Side-chain edits in an antibody Fv directed at a DUF3870 domain-containing protein

The binder, an antibody Fv, covers a surface of helices and loops on a DUF3870 domain-containing protein from Bacillota. Acidic side chains run across this surface, next to a partly hydrophobic patch. All structures and binding outcomes here come from a predictive model, and none has been measured experimentally.

Target sequence: MTQAPQSSKLGHRTATGVISVKYESAYFCGYAKLPSALPTTVTNSGLTLGLLLELETGTILDASVTLLSELAIKMVKSYVIGKNIVDDYESISQEVLYRHQGVAAKPIIKALTDIRRAYIEYMEKNSFFLRS

Starting Fv: VH: DVQLQESGPSLVKPSQTLSLTCSVTGDSITLYRWSWIRKFPGNRLEYMGFVLGKAITHYNPSLKSRISITRDTSKNQYYLDLNSVTTEDTATYYCANKGPEYWGQGTLVTVSA VL: DIVLTQSPATLSVTPGNSVSLSCRASQSVYRNLHWYQQKSHESPRLLIKYASTLQSGIPSRFSGSGSGTDFTLSINSVETEDFGMYFCQQSYGSIRTFGGGTKLEIK

Folding the sequences together gives this model.
């Protein structure tokens, strides 16, 4: 059972008293090609996974994915929301491989890998914005 | 299968720097959060801090002026330096990955005159 | 720092009975609460992540519940290998903290 990200977590971080130039979260996305394996109405060969990350911790606050099925979108959100992009990368990847049977599993993992790399690089370049 | 092993002195005198090494096999230290945690006599655990990626570090505020966590990716090792130790720093020191998930065996460090 | 208060400090139980261990956070940690077991002469072992997710290799008699500030680790039909220390740990705050632990011992 998947729950939406808790908005109170963001609200507490964005309350008055936080320095206005400090960012608490940011959107990261990864792209991967989808195999064109089925004679369907889907002709788009790309998958975009988007994650809203809490910058200080790497917690995944929300997610989006460019899949057509509402159920597939719900499942992908359930794999990632509430987890940590760094600490839980392997367990998320294993959950996707086990539970997301179909052509999108490896593309989702590739996009996830790209997001993890982007997050670490962003934090290394932008640590000034996160210090108190 | 990742394995972590702590090494370093088991006895340190007050005012000296406690220096420990964590040797990691079975995975690259560039991929995860790599932490130091200590367990005091009386079974209290304290998360000391971590290193992540190339240069990201974060330390427990209670230790901030005394602690340094560094790494050497060519040796697949990361390190703890704790300056100006006192007898209150006597503890079993663990290295660990991720949140933490896998822990080393632990090494007892006694701070005694 | 987010303080985690575990109760009871010591819990004596006869094998075969069920127990519940409490962890209370000084502020909401949402579901970012994890449970560890440490037996004598061993390193801590992760049992439960994110309040309720049982880790691979952990017996199904262990379960976790809760969110926000109140969390419970339950052990159904305690076995002799279950005796030892149990710690909760939060990963919501900027620095991770542990509870003071509950010692599970034979009655």
């Amino acid at each position: 059972m998947t729950q939406a990200p808790q908005s109170s977590k963001l609200g507490h971080r964005t309350a008055t008293g936080v320095i206005s130039v400090k960012y608490e979260s940011a959107y990261f996305c990864g792209y991967a090609k989808l195999p064109s394996a089925l004679p369907t109405t889907v002709t788009n060969s790309g998958l975009t996974l988007g994650l809203l990350l809490e910058l200080e911790t790497g917690t995944i606050l929300d997610a989006s994915v460019t899949l057509l099925s509402e159920l597939a979108i719900k499942m992908v959100k359930s794999y990632v929301i509430g987890k940590n992009i760094v600490d839980d990368y392997e367990s998320i990847s294993q959950e996707v491989l086990y539970r997301h049977q179909g052509v999108a599993a490896k593309p989702i993992i590739k996009a996830l890998t790209d997001i993890r790399r982007a997050y670490i690089e962003y934090m290394e370049k932008n640590s000034f914005f996160l210090r108190s | 299968d990742v394995q972590l092993q702590e090494s370093g002195p088991s006895l340190v005198k007050p005012s000296q720097t406690l220096s420990l090494t964590c040797s990691v096999t079975g995975d690259s230290i560039t991929l995860y959060r790599w932490s130091w945690i200590r367990k005091f006599p009386g079974n209290r655990l304290e998360y000391m801090g971590f290193v992540l990626g190339k240069a990201i570090t974060h330390y427990n505020p209670s230790l901030k002026s005394r602690i340094s966590i560094t790494r050497d990716t060519s040796k697949n090792q990361y390190y703890l330096d704790l300056n100006s130790v006192t007898t209150e720093d006597t503890a079993t020191y663990y290295c660990a990955n991720k949140g933490p998930e896998y822990w080393g065996q632990g090494t007892l460090v006694t701070v005694s005159a | 720092d987010i303080v985690l208060t575990q109760s009871p400090a010591t819990l004596s139980v006869t094998p075969g009975n069920s127990v519940s261990l409490s962890c209370r956070a000084s502020q909401s940690v949402y579901r970012n609460l994890h449970w560890y077991q440490q037996k004598s002469h061993e390193s801590p072992r992760l049992l439960i992540k994110y309040a309720s997710t049982l880790q691979s290799g952990i017996p199904s008699r262990f379960s976790g519940s809760g969110s926000g500030t109140d969390f419970t680790l339950s052990i159904n039909s305690v076995e002799t290998e279950d005796f030892g220390m149990y710690f909760c740990q939060q990963s919501y705050g900027s620095i991770r903290t542990f509870g003071g632990g509950t010692k599970l011992e034979i009655k």

Numbering is sequential along each chain. At the start, heavy-chain CDR-H1 and CDR-H3 reach target Asp87, Glu90 and Arg116, while CDR-H2 lies against Val86, Met123 and Glu124. The light chain meets target Lys83, Asp87 and Asp88. Each variant is compared with its parent, the best design up to that point.

Light-chain Y92R is predicted to strengthen binding and is carried forward. In CDR-L3, Tyr92 only grazes target Thr57, whereas arginine forms a salt bridge with target Glu54. Light-chain Ser94 also comes to rest against target Glu56. A long, positive side chain plausibly suits this acidic edge.

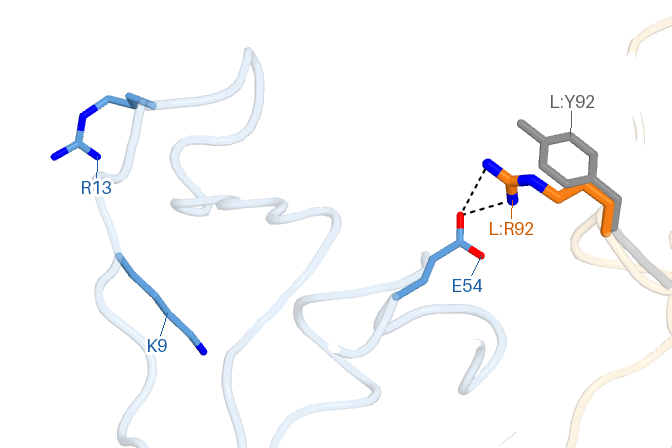
Light-chain Y92R near target Lys9, Arg13 and Glu54, with the old side chain in gray, the new one in orange and target residues in blue. In every panel, a dashed line is a polar contact in that particular model; a bond that most other predictions lack is treated as absent in the text.

Heavy-chain Y32V with light-chain N32Y/Y50G/R92P is strongly disfavored by the calculation, and no reliable pose emerges. The edits remove the side chains that hydrogen-bond to target Glu90 (heavy-chain Tyr32), lie against Lys83 and Asp88 (light-chain Tyr50) and pair with Glu54 (light-chain Arg92). They also add bulk near target Gly82. Their separate effects cannot be resolved.

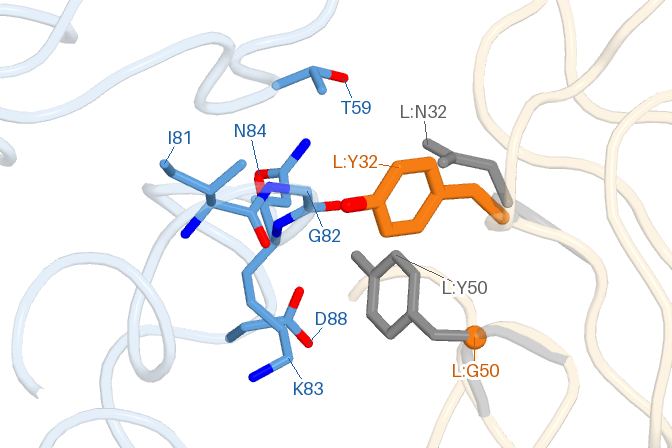
Light-chain N32Y/Y50G, laid onto the parent's pose, near target Gly82, Lys83, Asn84 and Asp88.

Heavy-chain L52F ranks lower than the parent. This CDR-H2 leucine rests on target Val86, and phenylalanine keeps that contact while also reaching Ile120. Other contacts shift, with light-chain Ser94 leaving target Glu56. The contacts do not clearly explain the decline, although the rigid ring may fit less well than leucine.

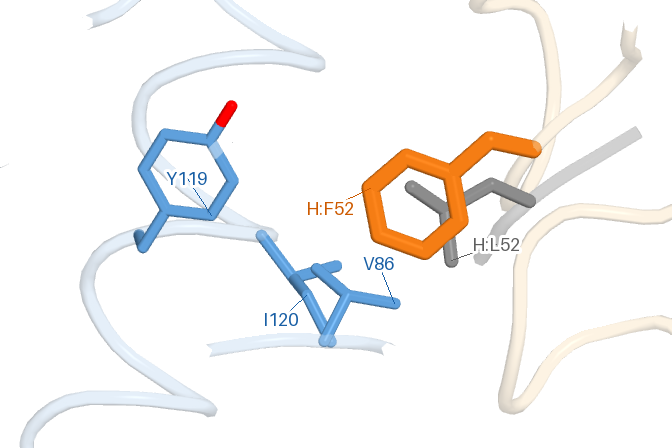
Heavy-chain L52F beside target Val86, Tyr119 and Ile120.

Heavy-chain Y32W/I56F outperforms the parent in silico and replaces it. In CDR-H1, tryptophan gives up the tyrosine's hydrogen bond to target Glu90 but spreads over Val86, Asp87, Glu90 and Arg116. In CDR-H2, phenylalanine keeps the isoleucine's contacts with target Met123 and Glu124 and extends to Ser127. Broader packing probably helps, but neither edit can be credited alone.

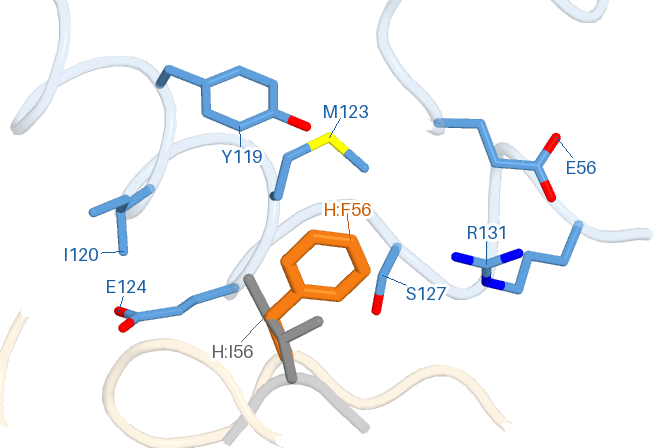
Heavy-chain I56F near target Ile120, Met123, Glu124 and Ser127.

Heavy-chain H58R is computed to be favorable, giving a new parent. The CDR-H2 histidine scarcely reaches target Glu56 and Arg131. Arginine forms a salt bridge with Glu56 and a hydrogen bond to the target's Ser127 backbone. These gains apparently outweigh both the nearby positive charge of Arg131 and a lost hydrogen bond between heavy-chain Arg33 and target Asn84.

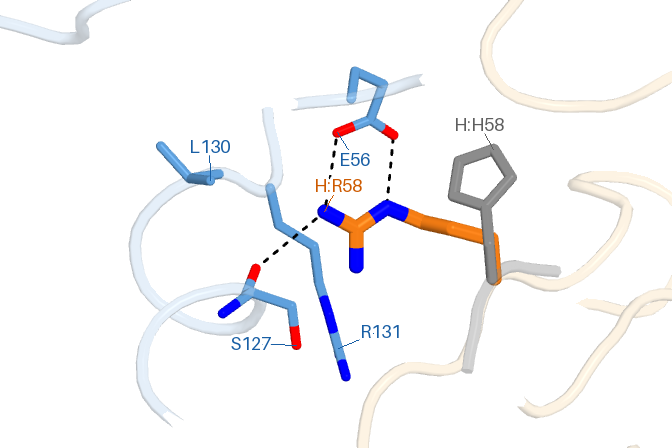
Heavy-chain H58R among target Glu56, Ser127, Leu130 and Arg131.

Heavy-chain L52P/G53N ranks far lower and yields no dependable model of the complex. In the parent, Leu52 sits against target Val86 and Ile120, and Gly53 skims Ile120 and Glu124. Introducing proline and removing glycine both restrict the backbone, so CDR-H2 may lose the shape that fits here.

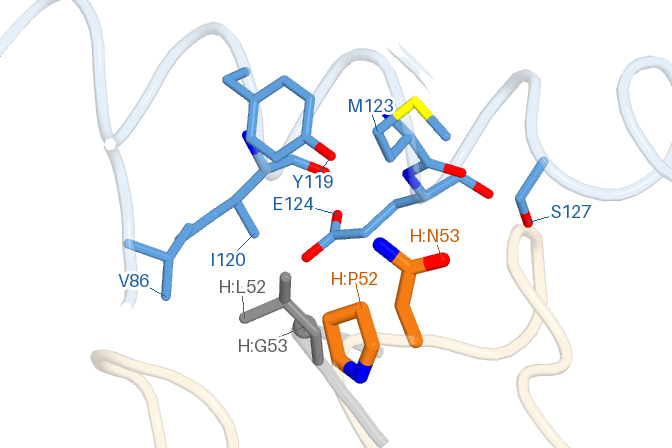
Heavy-chain L52P/G53N, laid onto the parent's pose, near target Val86, Ile120 and Glu124.

Heavy-chain G53H/F56L/R58K with light-chain R96N is predicted to weaken binding sharply. His53 gains contact with target Ile120 and Glu124, but Leu56 trades the ring's packing on Met123 and Ser127 for a backbone hydrogen bond to Glu124. Lys58 keeps the salt bridge to target Glu56 without the bond to Ser127, and light-chain Asn96 loses the salt bridge to Asp87. Several of these changes could contribute.

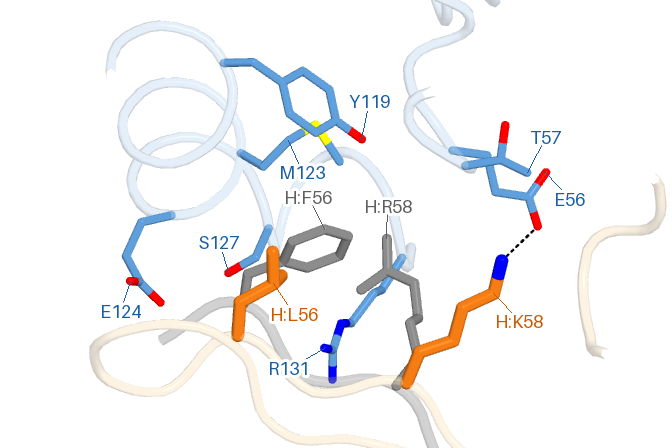
Heavy-chain F56L/R58K near target Glu56, Met123, Glu124 and Ser127.

Heavy-chain R33L is computed to be highly unfavorable. In CDR-H1, Arg33 forms a salt bridge with target Asp87 and a hydrogen bond to the Thr57 backbone, neither of which a leucine side chain can make. The Fv adopts a different pose, with Leu33 only brushing target Met123, Glu124 and Ser127. This single edit suggests that Arg33 anchors the binder's orientation.

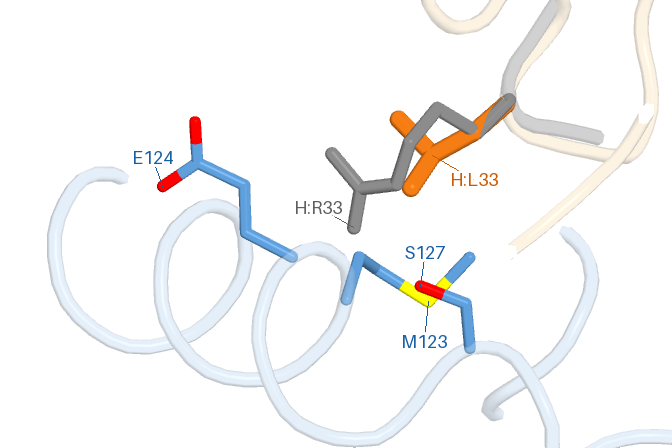
Heavy-chain R33L, with the parent laid onto the new pose, near target Met123, Glu124 and Ser127.

Heavy-chain L31N/R33S with light-chain Y30S/R96D underperforms severely in silico, and the model cannot place it with confidence. The arginines at heavy-chain 33 and light-chain 96 both pair with target Asp87 in the parent, and the new aspartate could repel it. Heavy-chain Leu31, which contacts target Arg116 and Ile120, is also replaced, while light-chain Tyr30 has no stable contact to lose. Removal of Arg33 may alone be sufficient.

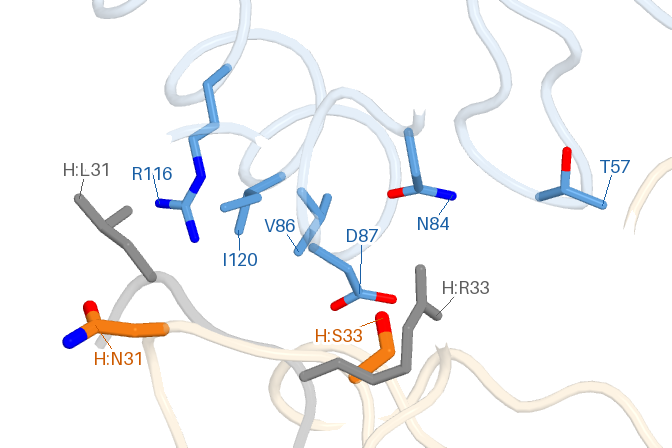
Heavy-chain L31N/R33S near target Thr57, Asp87, Arg116 and Ile120.

Heavy-chain K98R leaves the ranking about unchanged and is not retained. Arginine at this CDR-H3 position preserves the lysine's salt bridge with target Glu90 but not its packing against Asp87. Either positive side chain appears to serve.

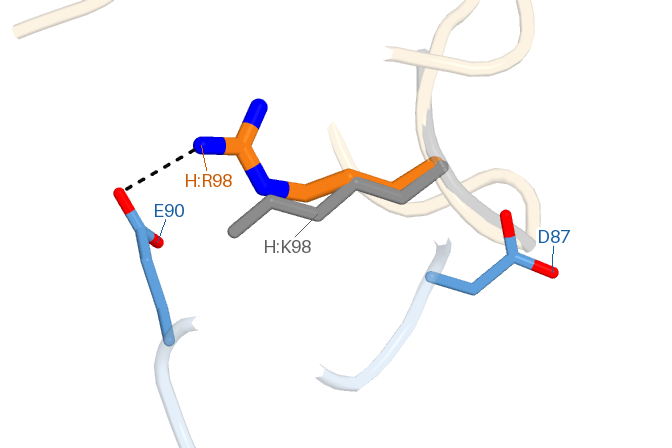
Heavy-chain K98R beside target Asp87 and Glu90.

Light-chain Y50F is disfavored by the calculation. The CDR-L2 ring still lies against target Lys83 and Asp88, but the hydrogen bond to Asp88 disappears. Because the two residues differ only by a hydroxyl, that bond is the likely reason tyrosine is preferred.

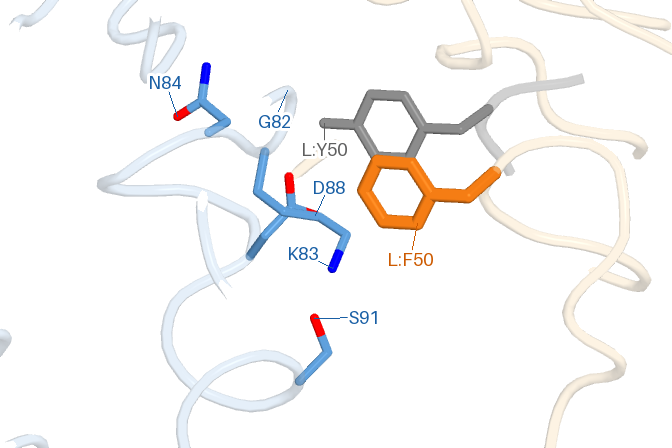
Light-chain Y50F near target Lys83, Asn84 and Asp88.

Heavy-chain W32Y/R58G with light-chain R31T/G93K ranks about level with the parent, which is kept. Tyr32 exchanges the tryptophan's broad packing for a hydrogen bond to target Glu90, and Gly58 loses the arginine's links to Glu56 and Ser127. In the light chain, position 31 makes no lasting contact either way, Lys93 grazes target Glu56 and Thr57, and Ser94 gains a backbone hydrogen bond to Glu56. Compensation is possible, and neither heavy-chain Trp32 nor Arg58 appears indispensable.

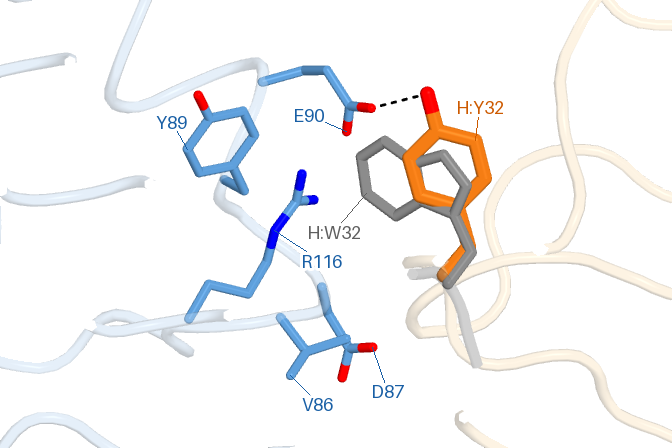
Heavy-chain W32Y near target Val86, Asp87, Tyr89, Glu90 and Arg116.

Light-chain S94T is computed to be roughly neutral and is set aside. Serine rests against target Glu56, whereas the branched threonine hardly touches it, and heavy-chain Arg58 also loses its packing there. Close packing on Glu56 seems to matter little.

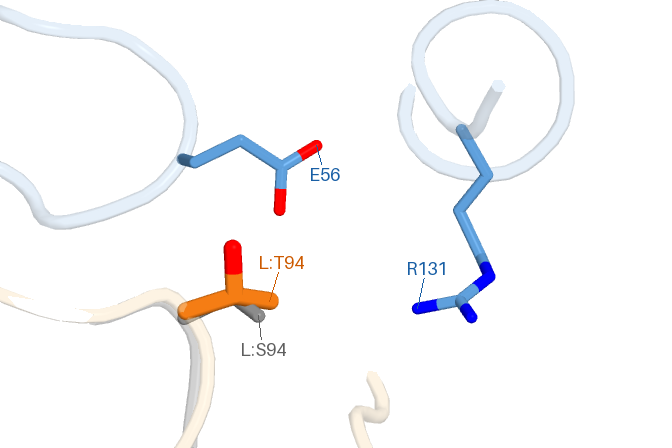
Light-chain S94T near target Glu56 and Arg131.

Heavy-chain L31Q makes little difference to predicted binding, so leucine stays. Glutamine loses the contact with target Ile120 but keeps the hydrogen bond to Arg116. That bond uses the binder's backbone, which may explain why the side chain can change.

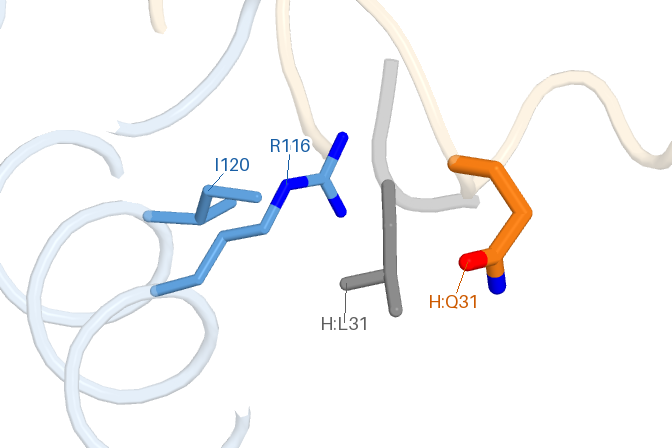
Heavy-chain L31Q beside target Arg116 and Ile120.

Heavy-chain I29L/W34H/K98R with light-chain R96K is favored by the calculation and becomes the parent. Heavy-chain positions 29 and 34 make no stable target contact before or after, and Arg98 keeps the salt bridge to Glu90. Light-chain Lys96 loses the salt bridge to target Asp87, while light-chain Ser94 gains a hydrogen bond to Glu56. Heavy-chain Asp27 no longer sits close to the like-charged target Glu90. K98R was neutral alone, so the gain may come from indirect loop adjustments, but no edit is isolated as the cause.

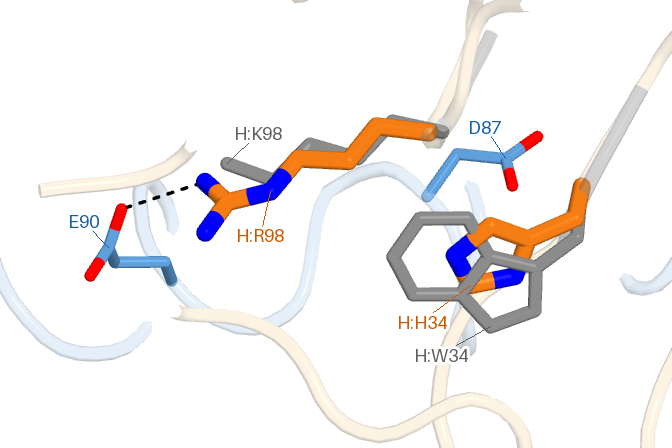
Heavy-chain W34H/K98R with target Asp87 and Glu90.

Light-chain R92K performs about the same in silico and is not adopted. In this parent, Arg92 has only marginal contact with target Glu54 and Thr57, and lysine behaves likewise. The earlier salt bridge is thus not a constant feature, although both residues keep a positive charge near the acidic edge.

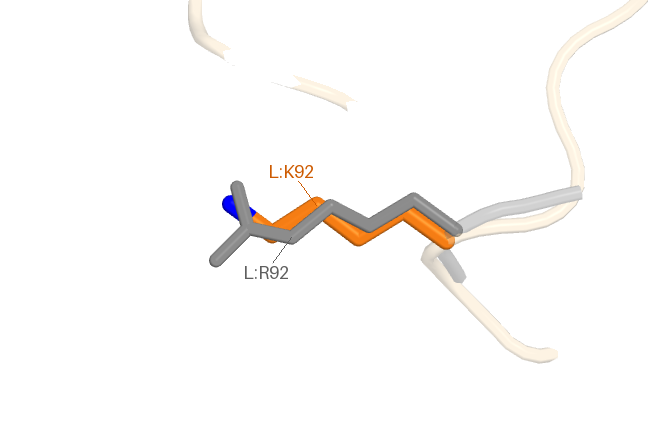
Light-chain R92K, with no target residue close enough to be drawn.

Heavy-chain W32E/R33Y is predicted to weaken binding greatly. Glu32 makes none of the tryptophan's contacts and adds negative charge to a loop that faces target Asp87 and Glu90 in the parent. The pose changes, and Tyr33 hydrogen-bonds to target Arg116 and the Val86 backbone instead of Asp87 and Thr57. The result again fits an anchoring role for Arg33, though both edits may contribute.

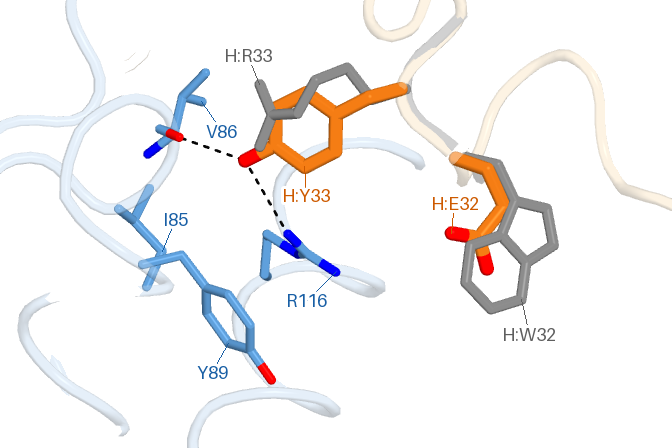
Heavy-chain W32E/R33Y, with the parent laid onto the new pose, near target Val86, Tyr89 and Arg116.

The best design carries heavy-chain I29L/Y32W/W34H/I56F/H58R/K98R and light-chain Y92R/R96K. It ranks far higher than the starting Fv, and its interface is predicted with confidence.

Final Fv: VH: DVQLQESGPSLVKPSQTLSLTCSVTGDSLTLWRHSWIRKFPGNRLEYMGFVLGKAFTRYNPSLKSRISITRDTSKNQYYLDLNSVTTEDTATYYCANRGPEYWGQGTLVTVSA VL: DIVLTQSPATLSVTPGNSVSLSCRASQSVYRNLHWYQQKSHESPRLLIKYASTLQSGIPSRFSGSGSGTDFTLSINSVETEDFGMYFCQQSRGSIKTFGGGTKLEIK

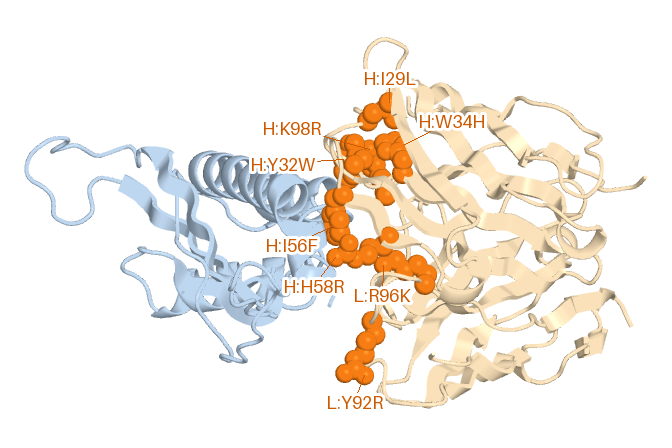
The final complex, with the target in pale blue, the binder in pale orange and side chains that differ from the start as orange spheres.

Against this target, the predictions favor positive side chains facing the acidic residues. The clearest case is heavy-chain Arg33, which links target Asp87 and Thr57. Heavy-chain 98 takes lysine or arginine opposite Glu90, and heavy-chain Arg58 is helpful, though replaceable, opposite Glu56. Light-chain 92 suits arginine or lysine near Glu54. Light-chain Lys49 pairs with Asp88 but was never varied.

The predictions also favor tyrosine with its hydroxyl at light-chain 50, leucine at heavy-chain 52 against target Val86 and Ile120, and, less certainly, aromatic rings at heavy-chain 32 and 56. Heavy-chain 31 and light-chain 94 tolerate the edits tried singly. The calculation argues against replacing heavy-chain Arg33, enlarging heavy-chain Leu52 to phenylalanine or removing the light-chain Tyr50 hydroxyl. On the weaker evidence of combined edits, it also disfavors proline at heavy-chain 52, replacement of heavy-chain Gly53, and new acidic residues facing target Asp87 or Glu90.